# Side-chain replacements in a minibinder against a bacterial NUDIX hydrolase

The target was a bacterial NUDIX hydrolase, from a family of enzymes that cleave nucleoside diphosphate derivatives.

Target sequence: MLIRKAGAIILSSDSSDKVGLIYRTKQKDWSFPKGHIESEESSFEAMIREVVEESGLKVKLLQELPDMNYVDSQGNEVLISMYLVKSMDDNNTFGKSGDDVVEWVKIEEVSEILTYENLKKYYREILPIIFSYKSVQE

The site centered on a helical surface of the target, with hydrophobic F44, I48 and V52 beside charged E45, R49, E50 and E53. It was bordered by an acidic loop (E38 to S42), a strand (K58 to K60) and a second loop (F94 to S97). The binder, 66 residues long, met this surface with four strands.

Starting binder sequence: MKILLKQLYYEVKTKKDENGEPYFVIIFLNIFKDKKGEIFLRIRIIILKKKKRKKKSYYFNLSKLN

Structure prediction before any mutation:
Amino acid sequence: MLIRKAGAIILSSDSSDKVGLIYRTKQKDWSFPKGHIESEESSFEAMIREVVEESGLKVKLLQELPDMNYVDSQGNEVLISMYLVKSMDDNNTFGKSGDDVVEWVKIEEVSEILTYENLKKYYREILPIIFSYKSVQE
Amino acid sequence: MKILLKQLYYEVKTKKDENGEPYFVIIFLNIFKDKKGEIFLRIRIIILKKKKRKKKSYYFNLSKLN
Repeated sequence: MLIRKAGAIILSSDSSDKVGLIYRTKQKDWSFPKGHIESEESSFEAMIREVVEESGLKVKLLQELPDMNYVDSQGNEVLISMYLVKSMDDNNTFGKSGDDVVEWVKIEEVSEILTYENLKKYYREILPIIFSYKSVQE
Repeated sequence: MKILLKQLYYEVKTKKDENGEPYFVIIFLNIFKDKKGEIFLRIRIIILKKKKRKKKSYYFNLSKLN
């Protein structure tokens, strides 16, 4: 069965060298904000909704990223539409549930902090794209 | 099945309710195609409050415009 999700890698507005990660306190894991694409929802709409729900952040789109693809523990193929976005205000993180925490992590440390190997691999593959925005920002 | 052709605009507004609790209003404007191949302008509004969602969508058929 194919599971469709949307998610984002969030660049910091206050620091050009940080990425926003989600720590899920129940699962005790680090990941990018992401979730199921709902009925009648585009992948972009799902990404914005999931970012707001999980982080409370307002973002602007920088570009689309390659899809993330993996097989979950139940054998389902998961396909995640990914976006690179920039936070408009790093401190606007309230209004979500109290279970998850947003942490701003240096770009070079993200791969070590991410919990799952597929996320680490994906991040390393898209890291050159992130660096292209760092150089443009000066 | 509906296909997003183009995302034109979106906005996220932060608001507080009467108890001071924050909530969000998300507004999307986009162009999509339905299963019959007709093209629509869609305005979609999502209200997010304490993980609860309320959604409204408005559709304007562009295929019937010349």

All structures and outcomes here were computed by a prediction model, and no binding was measured. Each variant was built from and compared with the incumbent, the best design up to that point. Replacements always refer to the binder.

## The target's helix and its flanks

Variant 1 combined F28W and Y59K and was predicted to bind more weakly than the starting design. On the binder's second strand, F28 had rested against target F44, E45 and I48, whereas tryptophan missed F44. On the fourth strand, lysine lost the hydrogen bond from Y59 to target E40. Either loss could have mattered, and a new salt bridge from binder R42 to E40 apparently did not compensate.

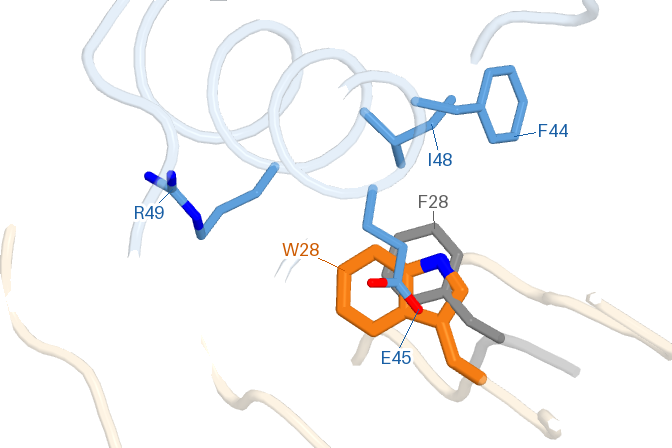
F28W near target F44, E45, I48 and R49, with the old side chain in gray, the new one in orange and target residues in blue. Dashes in these pictures mark polar contacts in a single prediction; some don't hold up in repeat predictions, and the text doesn't count them.

With Y10W and R42F, computed binding went down in variant 2. Tryptophan on the first strand kept the contacts of Y10 with target F44 and I48 but could not reproduce its hydrogen bond to the V59 backbone. Phenylalanine on the third strand gave up the salt bridge from R42 to target E45 and the hydrogen bond to the E40 backbone. Both replacements removed polar interactions, so the cost could not be assigned to one.

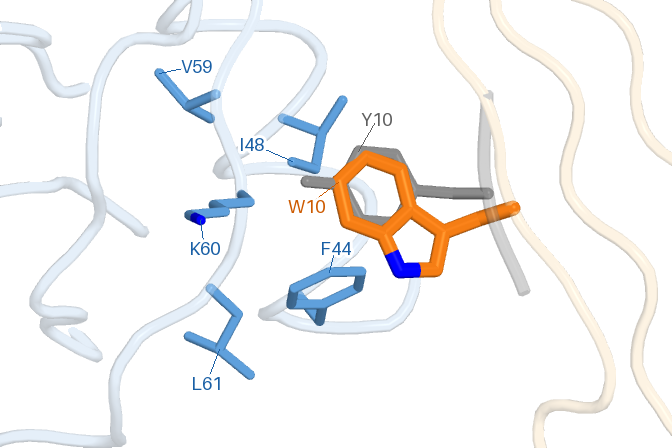
Y10W with target F44, I48, V59, K60 and L61.

Variant 3, I46V alone, was predicted to bind more tightly and became the incumbent. On the third strand, I46 had leaned on target R49, which the shorter valine only grazed, while binder R53 gained contact with target E53. Removing a methyl group may have let neighboring side chains settle, although the contacts offered no clear explanation.

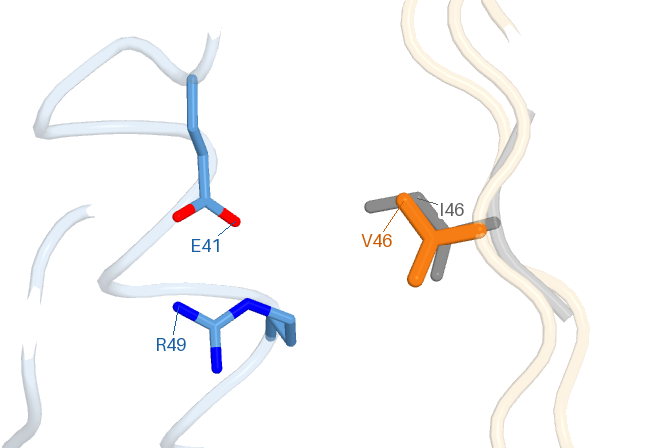
I46V with target E41 and R49.

## The acidic loop and nearby charges

R53A left computed binding about level in variant 4 and was not kept. On the fourth strand, R53 had formed salt bridges with target E38, E50 and E53, all of which alanine lost. The arginine had also lain close to the positive target R49, so repulsion and the cost of shedding water may have offset those attractions.

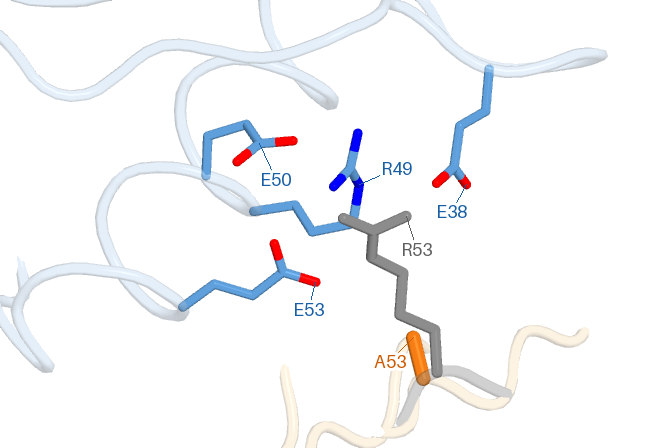
R53A with target E38, R49, E50 and E53.

Variant 5 paired L4S with K55H and was predicted to bind about as well as the incumbent, which stayed. Serine on the first strand lost the contact of L4 with target S42, and histidine on the fourth lost the salt bridge from K55 to target E38. Neither interaction appeared to contribute much in this design.

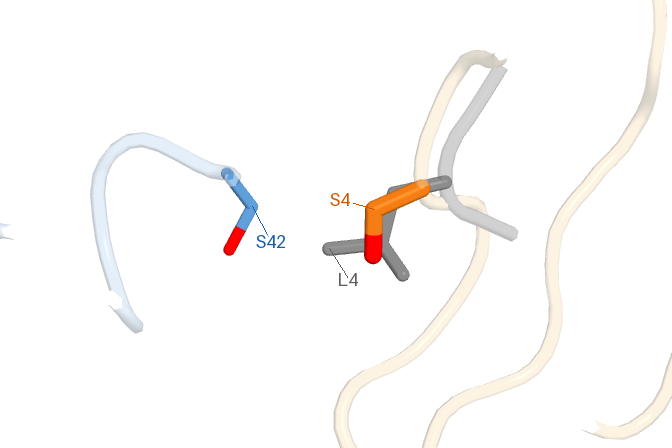
L4S with target S42.

Variant 6 carried R42F alone, and computed binding fell sharply. Arginine had joined target E45 through a salt bridge and the E40 backbone through a hydrogen bond, while phenylalanine merely brushed E45. Binder R44 took up a bond to that backbone without rescuing the result. This acidic spot appeared to need a positive hydrogen-bond donor at position 42, which could also account for variant 2.

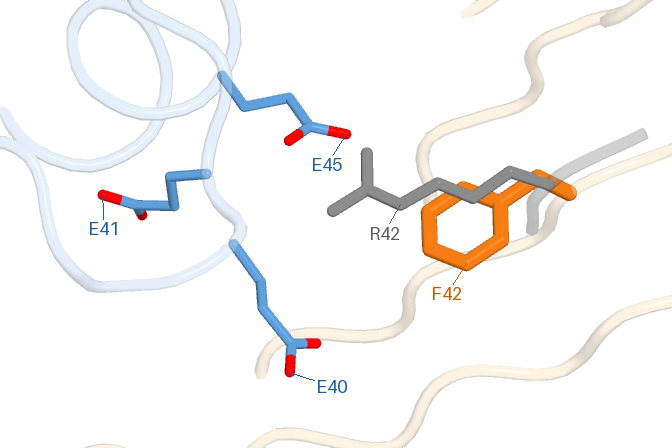
R42F with target E40, E41 and E45.

L4F and F32V, in variant 7, were together computed to be favorable, and both were carried forward. Leucine had reached only target S42, whereas phenylalanine covered E41 as well. Position 32, on the second strand, had no lasting target contact before or after. A flat ring lying along the loop was the likelier source of the gain, though an indirect effect of V32 remained possible.

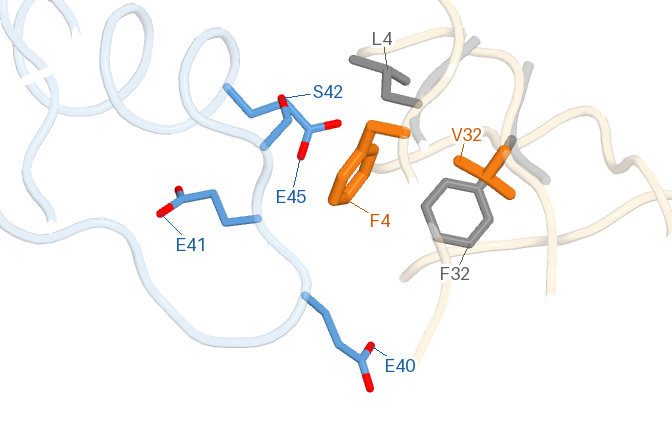
L4F and F32V with target E40, E41, S42 and E45.

Variant 8, with V46D and Y59D, was predicted to bind more weakly. Where valine had grazed target R49, aspartate sat near the like-charged E41. D59 lost the faint contact that tyrosine still had with target E40, and binder R42 lost its bonds to E40 and E45. Extra negative charge probably suited this acidic surface poorly, even though binder R44 gained a salt bridge to E41.

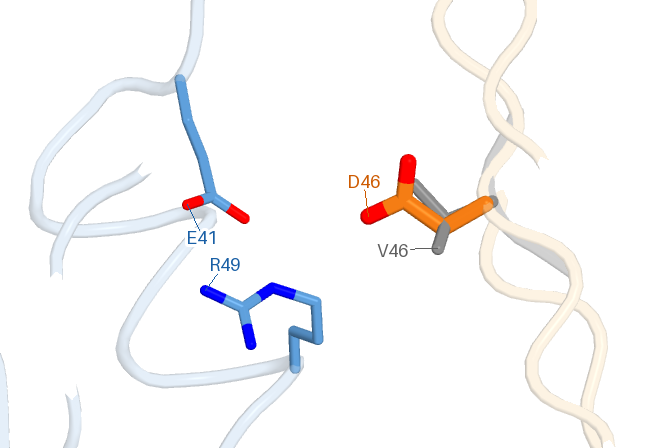
V46D with target E41 and R49.

Combining N30H and R53W in variant 9 was computed to be strongly unfavorable. On the second strand, histidine touched target E45 without the hydrogen bond that N30 had made. Tryptophan lay against target E38 and R49 in place of the arginine's salt bridges. Binder F4 also left the loop, and R42 lost its backbone bond. Since alanine had been tolerated at position 53, added bulk or the change at position 30 seemed a likelier cause than lost charge.

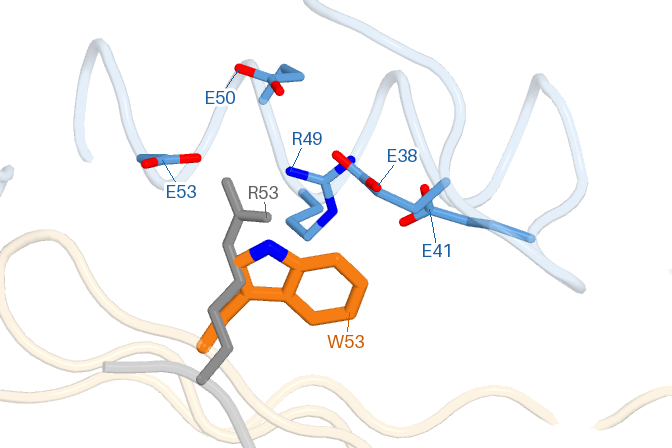
R53W with target E38, E41, R49, E50 and E53.

Computed binding went down in variant 10, which carried N30Q and R44N. Glutamine preserved the hydrogen bond to target E45, while asparagine on the third strand turned the salt bridge from R44 to E45 into a hydrogen bond. Binder R42 again lost the E40 backbone, F4 lost E41, and K55 lost its salt bridge to E38. Even polar replacements thus seemed able to unsettle the network around E45.

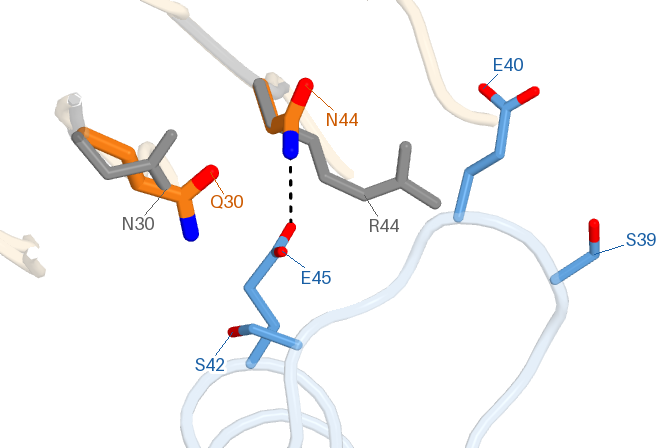
R44N and N30Q with target S39, E40, S42 and E45.

## The loops on either side of the helix

Variant 11 introduced K2I and F24N, was predicted to bind more tightly, and replaced the incumbent. On the second strand, asparagine retained the contact of F24 with target V52 and added a hydrogen bond to the F94 backbone. K2, on the first strand, had by then lost its initial salt bridge to target E40, and isoleucine made no lasting contact either. Matching an exposed loop backbone with a small amide plausibly explained the gain, but F24N was not tested alone.

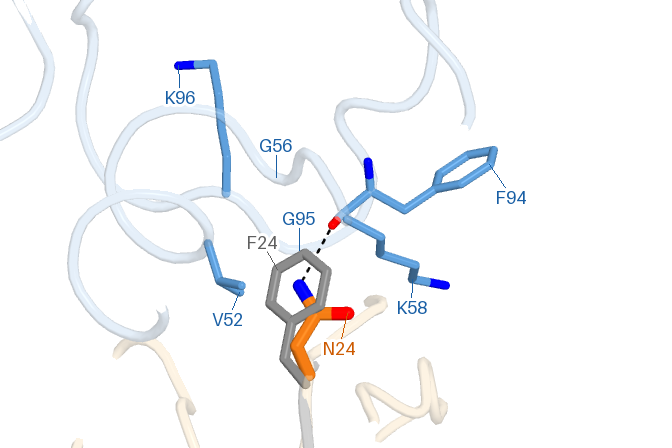
F24N with target V52, G56, K58, F94, G95 and K96.

F4Y with V12I made little difference to computed binding in variant 12, and neither was retained. Tyrosine kept the ring's contacts with target E41 and S42 and added hydrogen bonds to the E40 and E41 backbone. On the first strand, isoleucine reached target I48 in addition to V52 and K58. The new hydrogen bonds may simply have replaced bonds to water, leaving no net benefit.

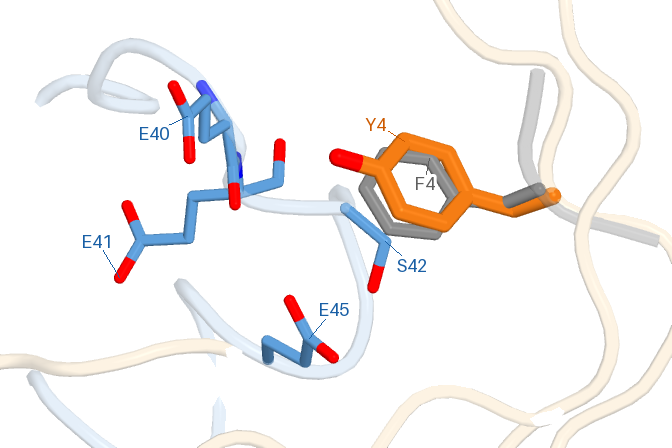
F4Y with target E40, E41, S42 and E45.

Variant 13, carrying F4L and R53K, was computed to be unfavorable. Leucine held target S42 but no longer reached E41. Lysine reproduced the arginine's salt bridges to target E38 and E53, along with its closeness to R49. With those charge interactions preserved, loss of the ring at position 4 was the more likely cause.

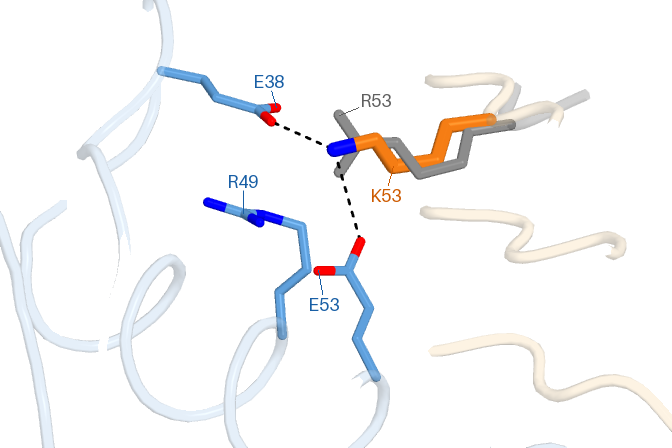
R53K with target E38, R49 and E53.

Computed binding went up with P22I and K51G, making variant 14 the incumbent. Isoleucine on the second strand lay against target F94, as proline had. In a binder loop, K51 had made no lasting contact, and glycine only skimmed target S97. Binder R53 gained contact with target E38 and R49 and a salt bridge to E50. Isoleucine may have suited the strand better, or glycine may have eased the loop, but their effects were not separated.

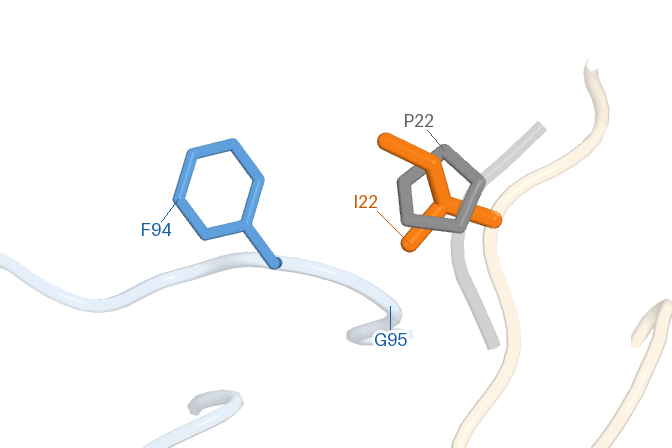
P22I with target F94 and G95.

## Packing along the helix and loops

Variant 15 joined F4V to F28W and was predicted to bind more weakly. F4 had by now spanned target E40, E41 and S42, of which valine touched only S42. Tryptophan kept the contacts of F28 with target F44, E45 and I48, but binder I26 lost I48 and N30 lost its hydrogen bond to E45. Reduced loop coverage and crowding by the larger ring were both plausible causes.

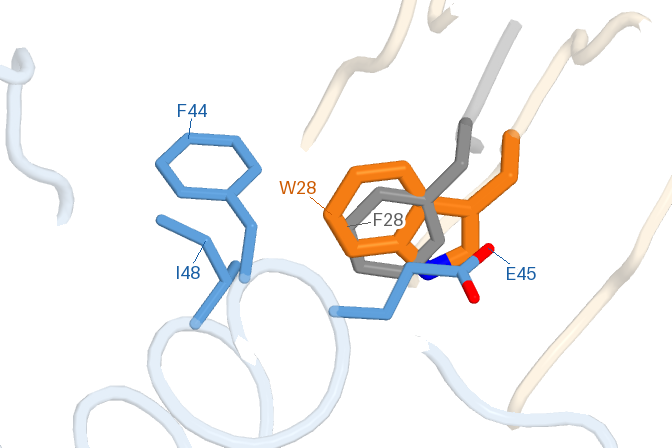
F28W with target F44, E45 and I48.

F4N by itself lowered computed binding in variant 16. Asparagine touched target S42 but not E40 or E41, and binder N30 again lost its bond to E45, this time with F28 unchanged. A salt bridge from binder R44 to E45 returned without making up the difference. This isolated replacement supported the inference that the loop favored a broad ring over a small side chain, even a polar one.

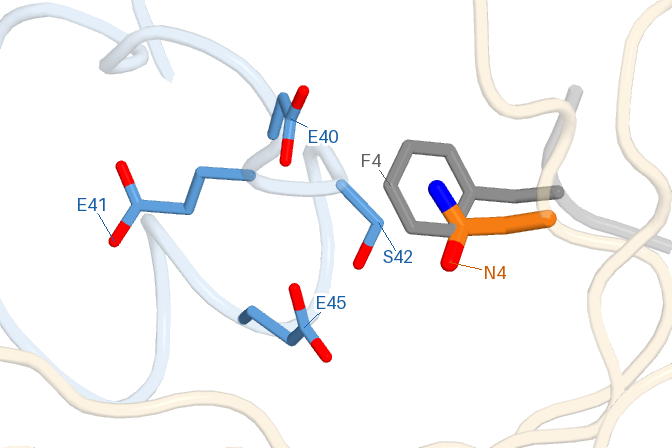
F4N with target E40, E41, S42 and E45.

In variant 17, F28L and R53K were computed to be unfavorable. Leucine kept contact with target E45 but lost the hydrophobic F44 and I48. Lysine retained the salt bridges to target E38 and E53, though not to E50, and no longer lay along R49 or E53. Given the earlier tolerance of alanine at position 53, poorer coverage of the hydrophobic patch probably mattered more.

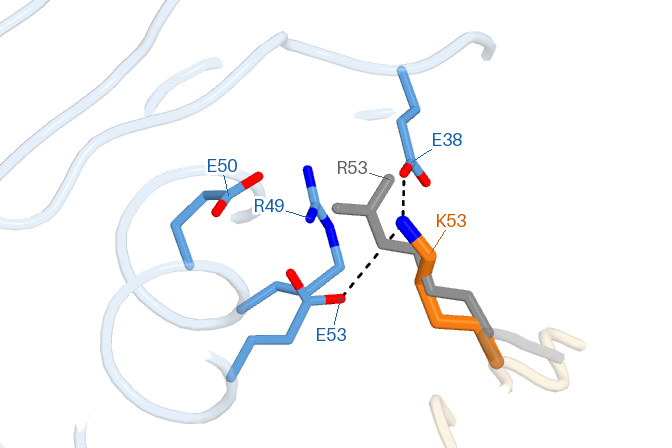
R53K with target E38, R49, E50 and E53.

Variant 18, with F4L and I22T, was predicted to bind more weakly. Leucine again reduced the loop contact to target S42. Threonine exchanged the nonpolar contact of I22 with target F94 for a hydrogen bond to the G95 backbone. The result fitted the pattern at position 4, so the effect of threonine itself remained uncertain.

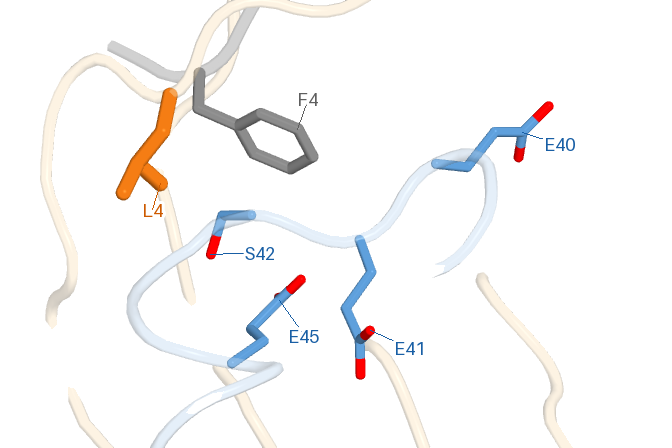
F4L with target E40, E41, S42 and E45.

I22L and R53K left computed binding essentially unchanged in variant 19, and the incumbent stood. Leucine maintained the contact with target F94, while lysine kept the salt bridges to E38 and E53 and lost the one to E50. Unless the effects canceled, both were tolerated, pointing to F4L and F28L as the costly replacements in variants 13 and 17.

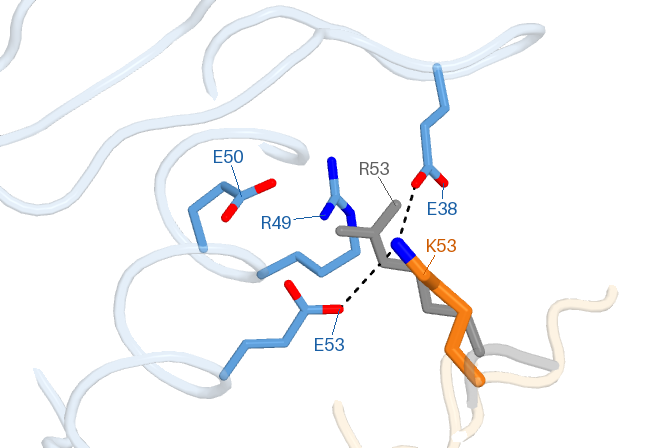
R53K with target E38, R49, E50 and E53.

## What the predictions favored

Variant 14 was the best design overall, carrying K2I, L4F, P22I, F24N, F32V, I46V and K51G. It was predicted to bind far more tightly than the starting design, and its interface was modeled with confidence.

Final binder sequence: MIIFLKQLYYEVKTKKDENGEIYNVIIFLNIVKDKKGEIFLRIRIVILKKGKRKKKSYYFNLSKLN

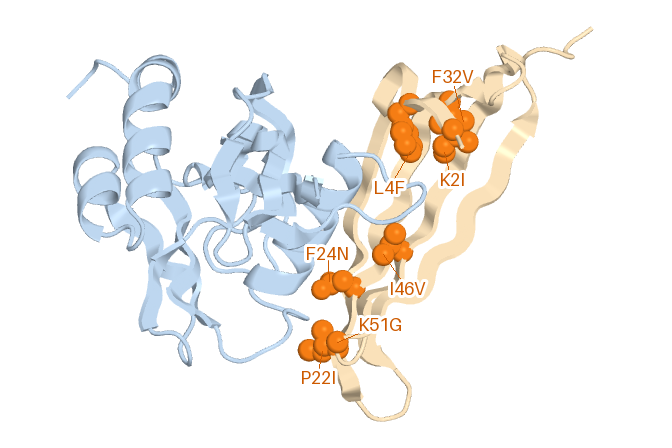
The final complex, with the target in pale blue, the binder in pale orange and side chains that differ from the start as orange spheres.

The predictions favored a hydrophobic center over target F44, I48 and V52, supplied by binder Y10, V12, I26, F28 and L48. Phenylalanine appeared to be the best size tried at position 28, and Y10 also bonded to the target V59 backbone, although neither position was varied alone.

At the acidic loop, the clearest computed preferences were for arginine at binder position 42, engaging target E45 and the E40 backbone, and an aromatic ring at position 4, covering E40 to S42. Binder N30 added a hydrogen bond to E45. At the target's F94 loop, the favored designs had a small amide at position 24 and an aliphatic side chain at 22. Valine was preferred to isoleucine at position 46, while the salt bridges from positions 53 and 55 appeared dispensable.

The predictions argued against replacing R42 with a hydrophobic residue or shrinking F4. From paired replacements, they also weighed against tryptophan at positions 10, 28 and 53, added negative charge facing the acidic loop, and changes that disturbed the polar network around target E45.